A binder for the bacterial polymerase nucleotidyl transferase domain-containing protein faces a mixed surface, where exposed aliphatic and aromatic side chains lie among serines, glutamines and charged residues. It must cover nonpolar groups while giving polar ones partners to replace the water they lose. All structures and outcomes described here are computed predictions, not measurements.

Target sequence: MTIRSLSQSKKFKNLLKVYRVKRLALFGSYAAGKPEKRSDVDFLVEFEPEADLLDQVGLQQDLERFLKKKVDVVTPNSLSKYFRDDVLRKAVYL

The starting design is an 87-residue minibinder that meets the target with its first and third helices: MSKKRKKKLEKKLEKIYEDLFRKLDKAVDDGDDDDDVLDKIADDLRERLEKFRKSLSKEERSEKLDELMSQLYRLFKKNVDYYKKAR

Predicted complex (target, then binder):
Amino acid sequence: MTIRSLSQSKKFKNLLKVYRVKRLALFGSYAAGKPEKRSDVDFLVEFEPEADLLDQVGLQQDLERFLKKKVDVVTPNSLSKYFRDDVLRKAVYL
Amino acid sequence: MSKKRKKKLEKKLEKIYEDLFRKLDKAVDDGDDDDDVLDKIADDLRERLEKFRKSLSKEERSEKLDELMSQLYRLFKKNVDYYKKAR
């Protein structure tokens, strides 16, 4: 299973529901199609309003277990202005 | 630890991050964003997170809070690294 085909996994979809994810995208090297062997998988995540920081931590940890790769979970509001704009332009939504 | 106390600790961490996040945004907006300025802001966050960690009672300490602090710092560094120019 490729990172870009995650939306086809029932287990992945369940993780998103458990952690109150509204929408999820790739950014960084995996979105660009140029990941190195040690590359983190960078996810831009929009959570439902009732989600908290522990949902963000939990999602990251469970995605790391599921993918067996280091994962960063990032929200738009946690990105500085120009970085956020750049990430949003290059995001590949799943 | 009570649910109320746990939420208060999470809110305090969120406030620490937001304070330094605003400082970063202001530095960038003002063009005062040389690498050493940005590193100093990141160091300030690290120091505040460590001070927060040291303030925790044994009962309040948890692997979840440690991971949260690590993720907040790593996220902040991502922002800083984006703005650092290749030098």
């Amino acid at each position: 299973m490729t990172i870009r085909s995650l939306s086809q996994s029932k287990k992945f979809k369940n993780l998103l529901k458990v952690y109150r994810v509204k929408r999820l995208a790739l950014f960084g090297s995996y979105a660009a199609g140029k990941p190195e062997k040690r590359s983190d998988v960078d996810f831009l995540v929009e959570f439902e309003p009732e989600a908290d920081l522990l949902d963000q931590v939990g999602l990251q940890q469970d995605l790391e277990r599921f993918l067996k790769k280091k994962v960063d979970v990032v929200t738009p509001n946690s990105l500085s202005k120009y970085f956020r704009d750049d990430v949003l332009r290059k995001a590949v939504y799943l | 630890m009570s649910k109320k106390r746990k939420k208060k600790l999470e809110k305090k961490l969120e406030k620490i991050y937001e304070d330094l996040f605003r400082k970063l945004d202001k530095a960038v907006d003002d063009g005062d964003d040389d690498d050493d300025v940005l590193d100093k802001i990141a160091d300030d966050l690290r120091e505040r997170l460590e001070k927060f960690r040291k303030s925790l009672s044994k009962e309040e300490r948890s692997e979840k809070l440690d991971e949260l602090m690590s993720q907040l710092y790593r996220l902040f560094k991502k922002n800083v690294d984006y703005y650092k120019k290749a030098r």

Each candidate is built on the working design, the best so far, and compared with it. The first carries Leu65→Asn, and the predicted effect is strongly negative. Binder Leu65, in the third helix, has no lasting contact with the target, yet the variant yields no reliable bound structure. Interface contacts cannot explain this; a polar residue that favors helices poorly may unsettle the binder's own fold.

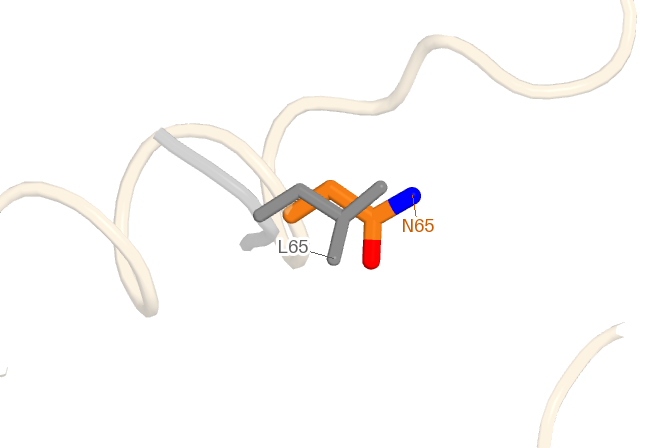
Leu65→Asn, with the old side chain gray and the new one orange; target residues, blue in close-ups, are too distant to appear here. Dashes in these pictures mark polar contacts in a single prediction; the description keeps to bonds found in a majority of the models.

For Glu10→Arg, in the first helix, the predicted effect is negative. The glutamate rests against target Leu54 and lies near the like charge of target Asp52. Reversing that charge could in principle create a salt bridge, but the variant cannot be placed on the target with confidence. An opposite charge alone seems insufficient here.

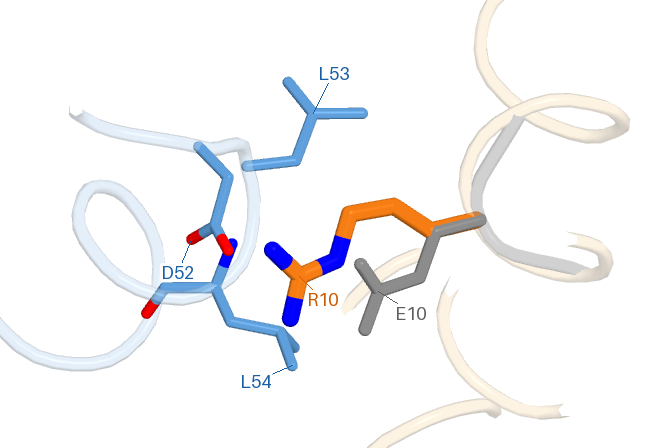
Glu10→Arg, overlaid on the earlier design's pose, beside target Asp52, Leu53 and Leu54.

Asp29→His also has a negative predicted effect. This first-helix aspartate forms a salt bridge with target Lys81, which a mostly uncharged histidine would replace poorly. Losing the pair is a plausible cause, although the variant's complex is too uncertain to inspect.

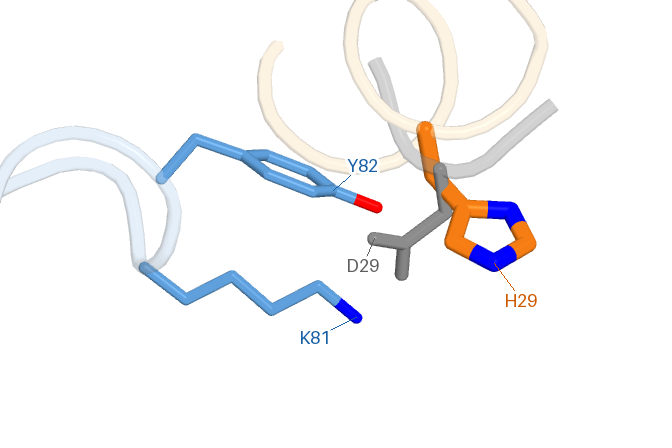
Asp29→His near target Lys81 and Tyr82.

With Gln71→Leu, in the third helix, the predicted effect is positive. Glutamine lies against target Val57 and Gln60 and hydrogen-bonds to the latter; leucine gives up that bond and settles against target Gln56 and Val57. Nonpolar cover for the valine appears to be worth more than the hydrogen bond. Leu71 enters the working design.

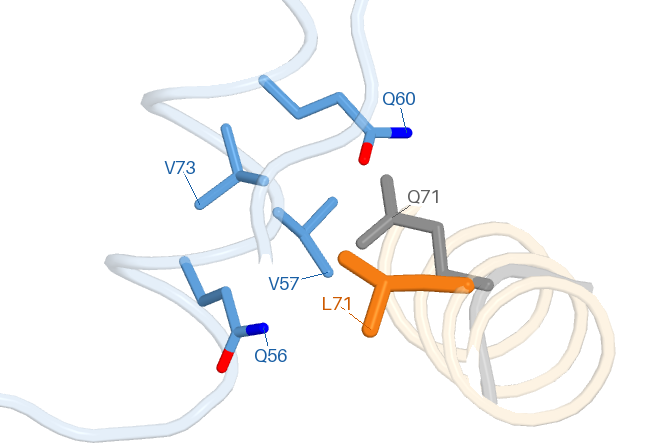
Gln71→Leu among target Gln56, Val57, Gln60 and Val73.

Glu10→Leu gives a positive predicted effect and is carried forward. In place of a carboxylate close to target Asp52, the binder now offers a neutral side chain that touches both that aspartate and target Leu54. Binder Lys6 also reaches that target leucine. Since arginine removes the like charge too, the advantage probably comes from combining that relief with nonpolar packing.

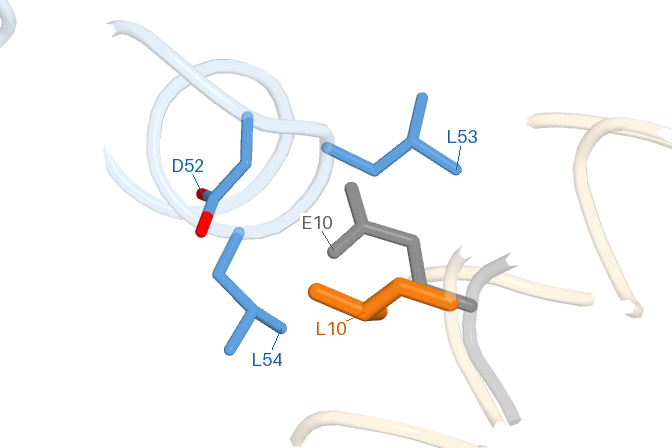
Glu10→Leu beside target Asp52, Leu53 and Leu54.

The next candidate, Arg74→His, is predicted to be neutral in effect and is set aside. This third-helix arginine forms a salt bridge with target Asp72 and a hydrogen bond with target Gln60, but sits near the target's positive Lys70. Histidine touches and hydrogen-bonds to the same aspartate, so lost attraction and relieved repulsion may roughly cancel.

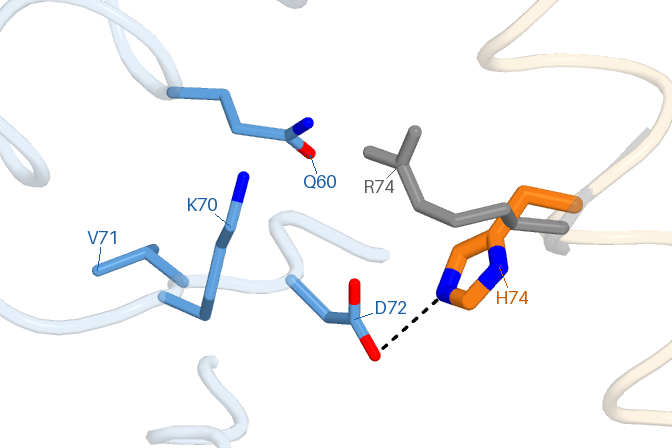
Arg74→His with target Gln60, Lys70, Val71 and Asp72.

Glu67→Leu has essentially no predicted effect. From the third helix, glutamate only grazes target Val57 and Gln61, and leucine leans on that glutamine. A hydrophobic group presumably gains little against a polar partner, and the binder keeps Glu67.

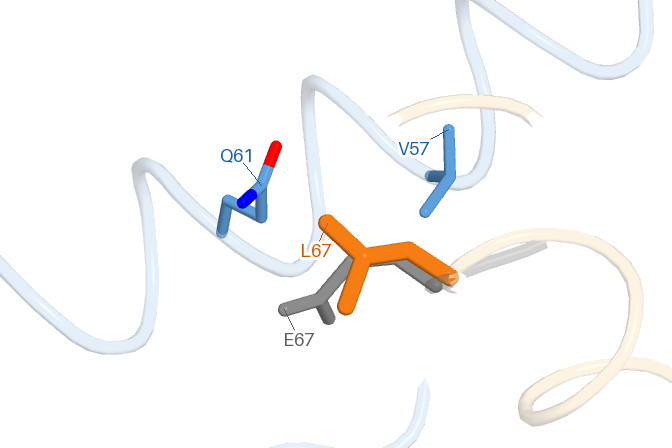
Glu67→Leu near target Val57 and Gln61.

For Glu14→Ala/Lys78→Pro, the predicted effect is strongly negative. Alanine in the first helix keeps only a trace of the glutamate's contact with target Leu53. Proline in the third still meets target Phe83, but forfeits the lysine's salt bridges to target Asp42 and Asp72. It also lacks the amide hydrogen that a helix needs. Proline is thus the likelier cause, though the pair does not separate the two substitutions.

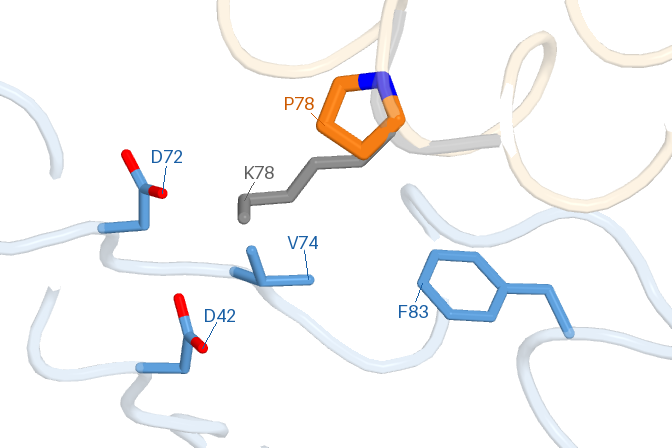
Lys78→Pro with target Asp42, Asp72, Val74 and Phe83.

Leu75→Phe produces a large negative predicted effect. The leucine sits in the middle of the third helix's binding face, against target Val74 and Ser78, and with phenylalanine no dependable complex emerges. The rigid ring may be too bulky for this space.

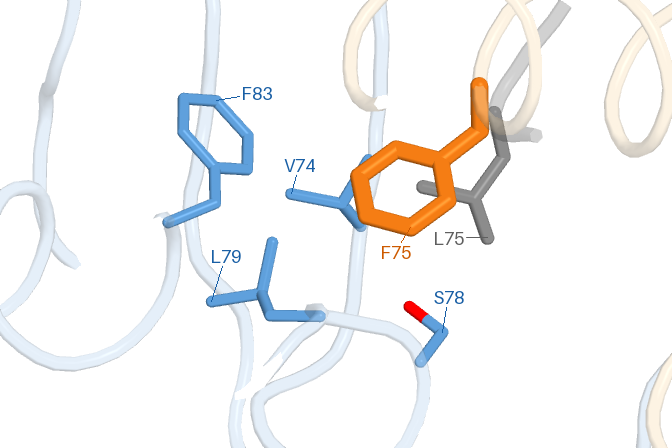
Leu75→Phe among target Val74, Ser78, Leu79 and Phe83.

When Lys6→Gln is made, early in the first helix, the predicted effect is neutral. Both side chains touch target Leu54, suggesting that the charge matters little to this contact. The lysine stays.

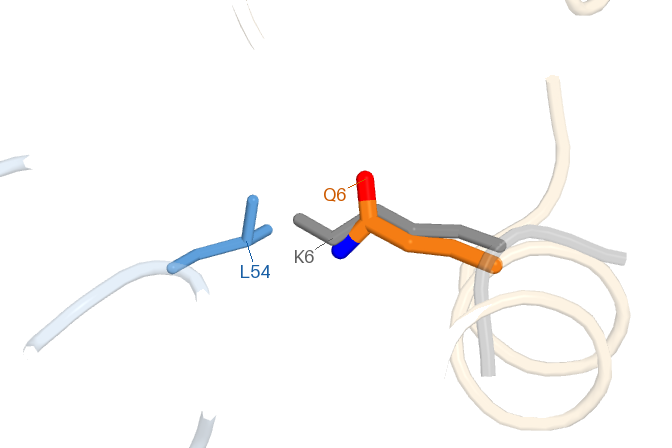
Lys6→Gln beside target Leu54.

The predicted effect of Glu67→Arg/Tyr82→Leu is strongly negative. Arginine rests on target Gln61, which the glutamate only brushes. Binder Tyr82, late in the third helix, lies against the target's Tyr82, Phe83 and Asp86, whereas leucine reaches only the phenylalanine. Binder Asp25 and Asn79 also lose packing against target Ser80. Loss of the aromatic ring could account for the result, but the arginine may contribute.

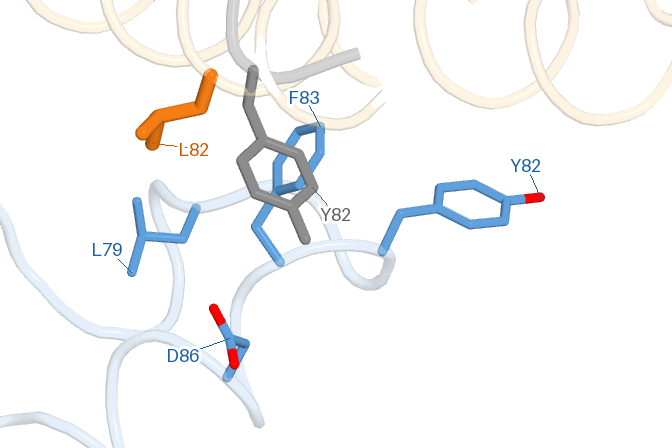
Binder Tyr82→Leu with target Leu79, Tyr82, Phe83 and Asp86.

Leu71→Val is negative in its predicted effect. In the working design, leucine spans target Gln56, Val57 and Gln60, while the shorter valine retains only Val57. The position seems to need reach as well as nonpolar character.

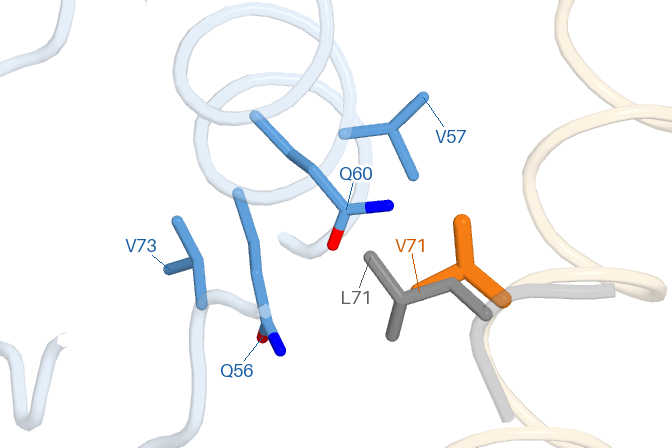
Leu71→Val among target Gln56, Val57, Gln60 and Val73.

For Leu75→Thr, the predicted effect is positive, and threonine joins the working design. It keeps the contact with target Val74 and drops the one with target Ser78, while binder Glu67 gains packing with target Val57 and a hydrogen bond to target Gln60. Taken with the phenylalanine result, this suggests a tight space where a smaller residue lets the helix seat better.

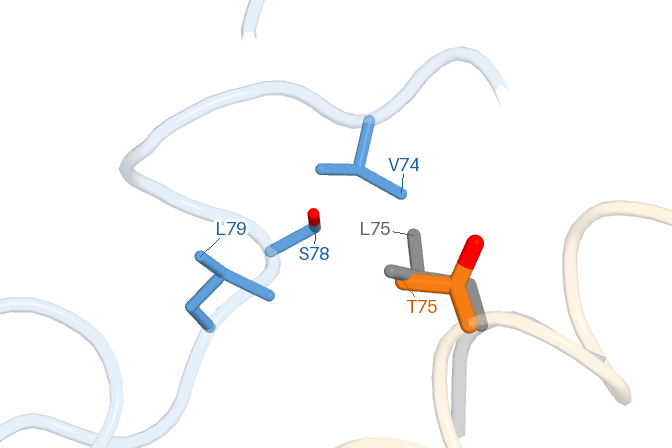
Leu75→Thr near target Val74, Ser78 and Leu79.

Leu10→Met/Leu68→Ile leaves the prediction about level and is not adopted. Methionine keeps target Leu54 and trades target Asp52 for Leu53. In the third helix, isoleucine adds target Leu54 and Val57 to the existing contact with Leu53. Binder Lys6 and Glu67 lose contacts, however, which may offset these gains.

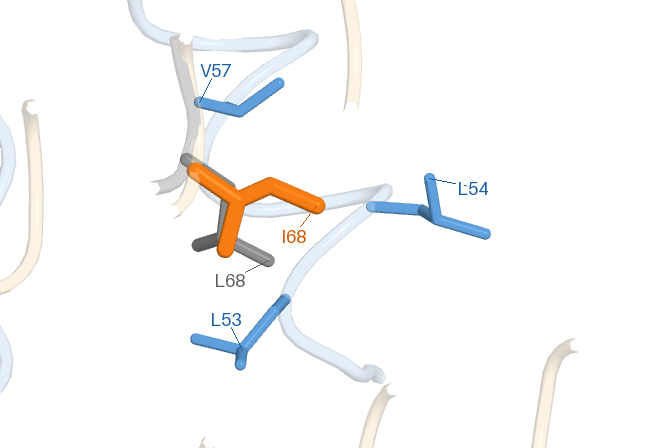
Leu68→Ile with target Leu53, Leu54 and Val57.

Lys78→Glu/Tyr83→Phe has a negative predicted effect. Glutamate puts a like charge beside target Asp42 and Asp72, where lysine makes salt bridges. Phenylalanine, near the end of the third helix, still lies against target Ser80 and Tyr82, but lacks the hydroxyl that bonds to that serine and to the target tyrosine's backbone. Either loss could matter, and their shares are unknown.

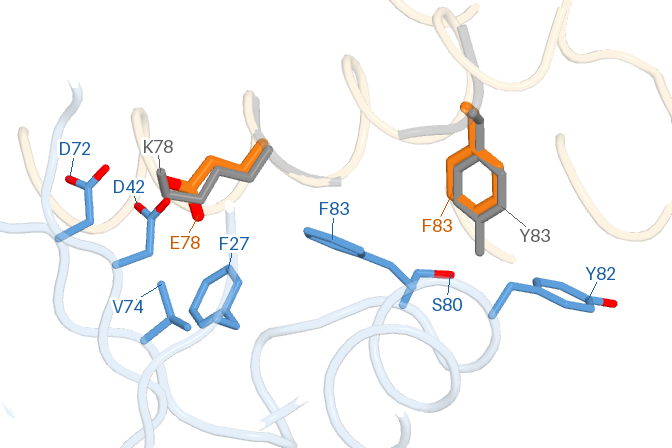
Lys78→Glu/Tyr83→Phe with target residues including Asp42, Asp72, Ser80 and Tyr82.

With Tyr82→Phe in the binder, the predicted effect is neutral. Phenylalanine preserves the packing against target Tyr82, Phe83 and Asp86, so the hydroxyl appears dispensable at this position. The working design keeps its tyrosine.

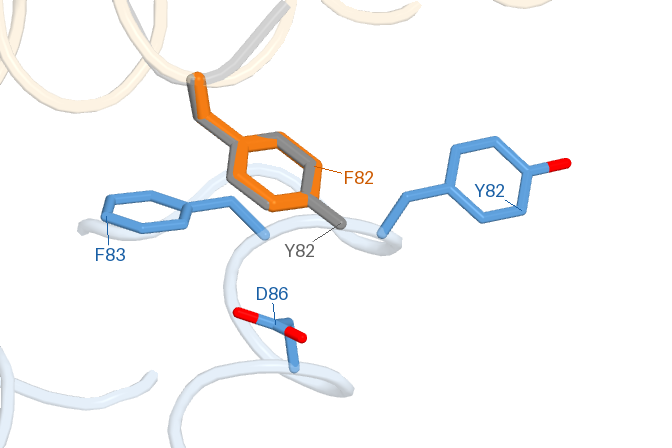
Binder Tyr82→Phe beside target Tyr82, Phe83 and Asp86.

At the same position, Tyr82→Met has a strongly negative predicted effect. Methionine touches target Phe27 and Phe83 but abandons target Tyr82 and Asp86. Alongside the leucine and phenylalanine variants, this implies that hydrophobicity is not enough and that the site favors a broad, flat ring.

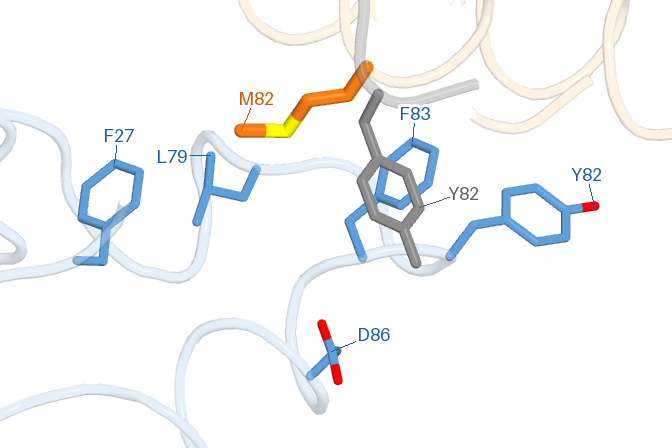
Binder Tyr82→Met among target Phe27, Leu79, Tyr82, Phe83 and Asp86.

Glu14→Asp/Lys64→Leu brings no appreciable predicted change, and the pair is set aside. Aspartate maintains the contact with target Leu53. In the third helix, lysine touches target Val57, and leucine extends this to target Leu54. The added packing may be worth little, or the aspartate, a poorer helix former, may cancel it.

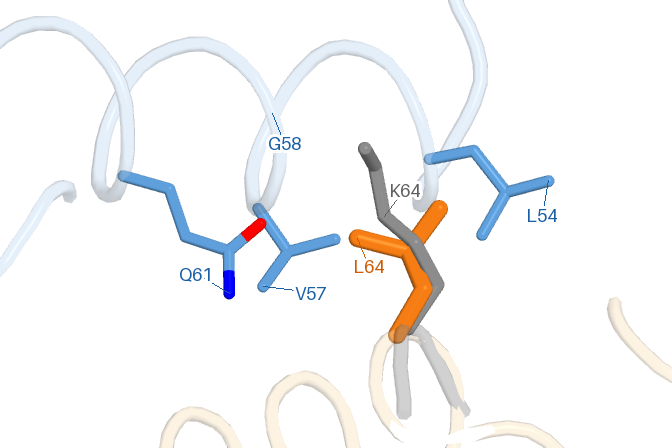
Lys64→Leu near target Leu54, Val57, Gly58 and Gln61.

For Phe21→Leu/Lys64→Leu, the predicted effect is positive, and both substitutions are kept. Binder Leu21, in the first helix, covers target Ser78, Leu79 and Ser80 as phenylalanine does, and binder Leu64 again spans target Leu54 and Val57. New hydrogen bonds link binder Asp25 to the backbone of target Lys81, and binder Asp29 to target Tyr82. A smaller residue at position 21 may let the first helix settle closer, but neither substitution is tested alone, so the credit belongs to the pair.

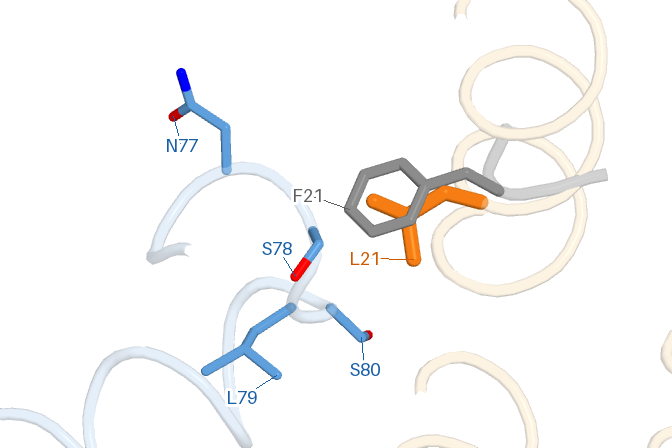
Phe21→Leu with target Asn77, Ser78, Leu79 and Ser80.

This candidate is the best overall. It carries Glu10→Leu/Phe21→Leu/Lys64→Leu/Gln71→Leu/Leu75→Thr, whose combined predicted effect relative to the start is strongly positive.

Final sequence: MSKKRKKKLLKKLEKIYEDLLRKLDKAVDDGDDDDDVLDKIADDLRERLEKFRKSLSKEERSELLDELMSLLYRTFKKNVDYYKKAR

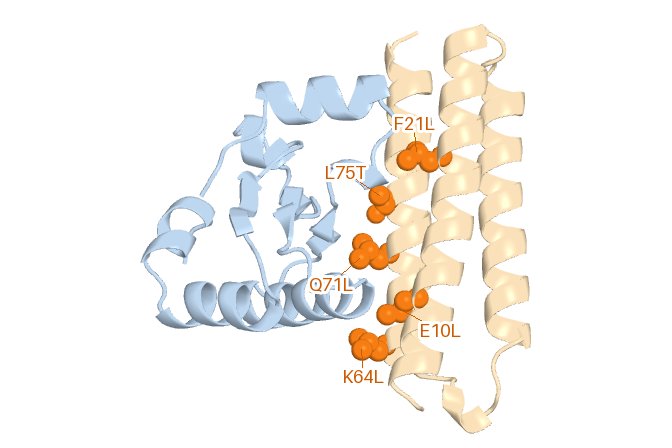
The final complex, with the target pale blue, the binder pale orange and the side chains that differ from the start as orange spheres.

The predictions favor a binder that covers the target's Leu53, Leu54 and Val57 with aliphatic side chains, here leucines at binder positions 10, 64, 68 and 71. The evidence is most direct at 10 and 71. Near target Val74 and Ser78 they favor modest bulk, with threonine at binder position 75 and, together with Leu64, leucine at 21. Binder position 82 calls for an aromatic ring, tyrosine or phenylalanine, against the target's Tyr82 and Phe83.

The favored models also keep the polar groups paired. Binder Lys78 meets target Asp42 and Asp72, binder Asp29 meets target Lys81, and binder Tyr17, Asp25, Asn79 and Tyr83 hydrogen-bond along the target from Ser78 to Tyr82. On the binder, the predictions argue against arginine at 10, histidine at 29, asparagine at 65, a shortened side chain at 71, a bulky ring at 75 and loss of the ring at 82. Proline or glutamate at 78, though tested only in pairs, also looks best avoided.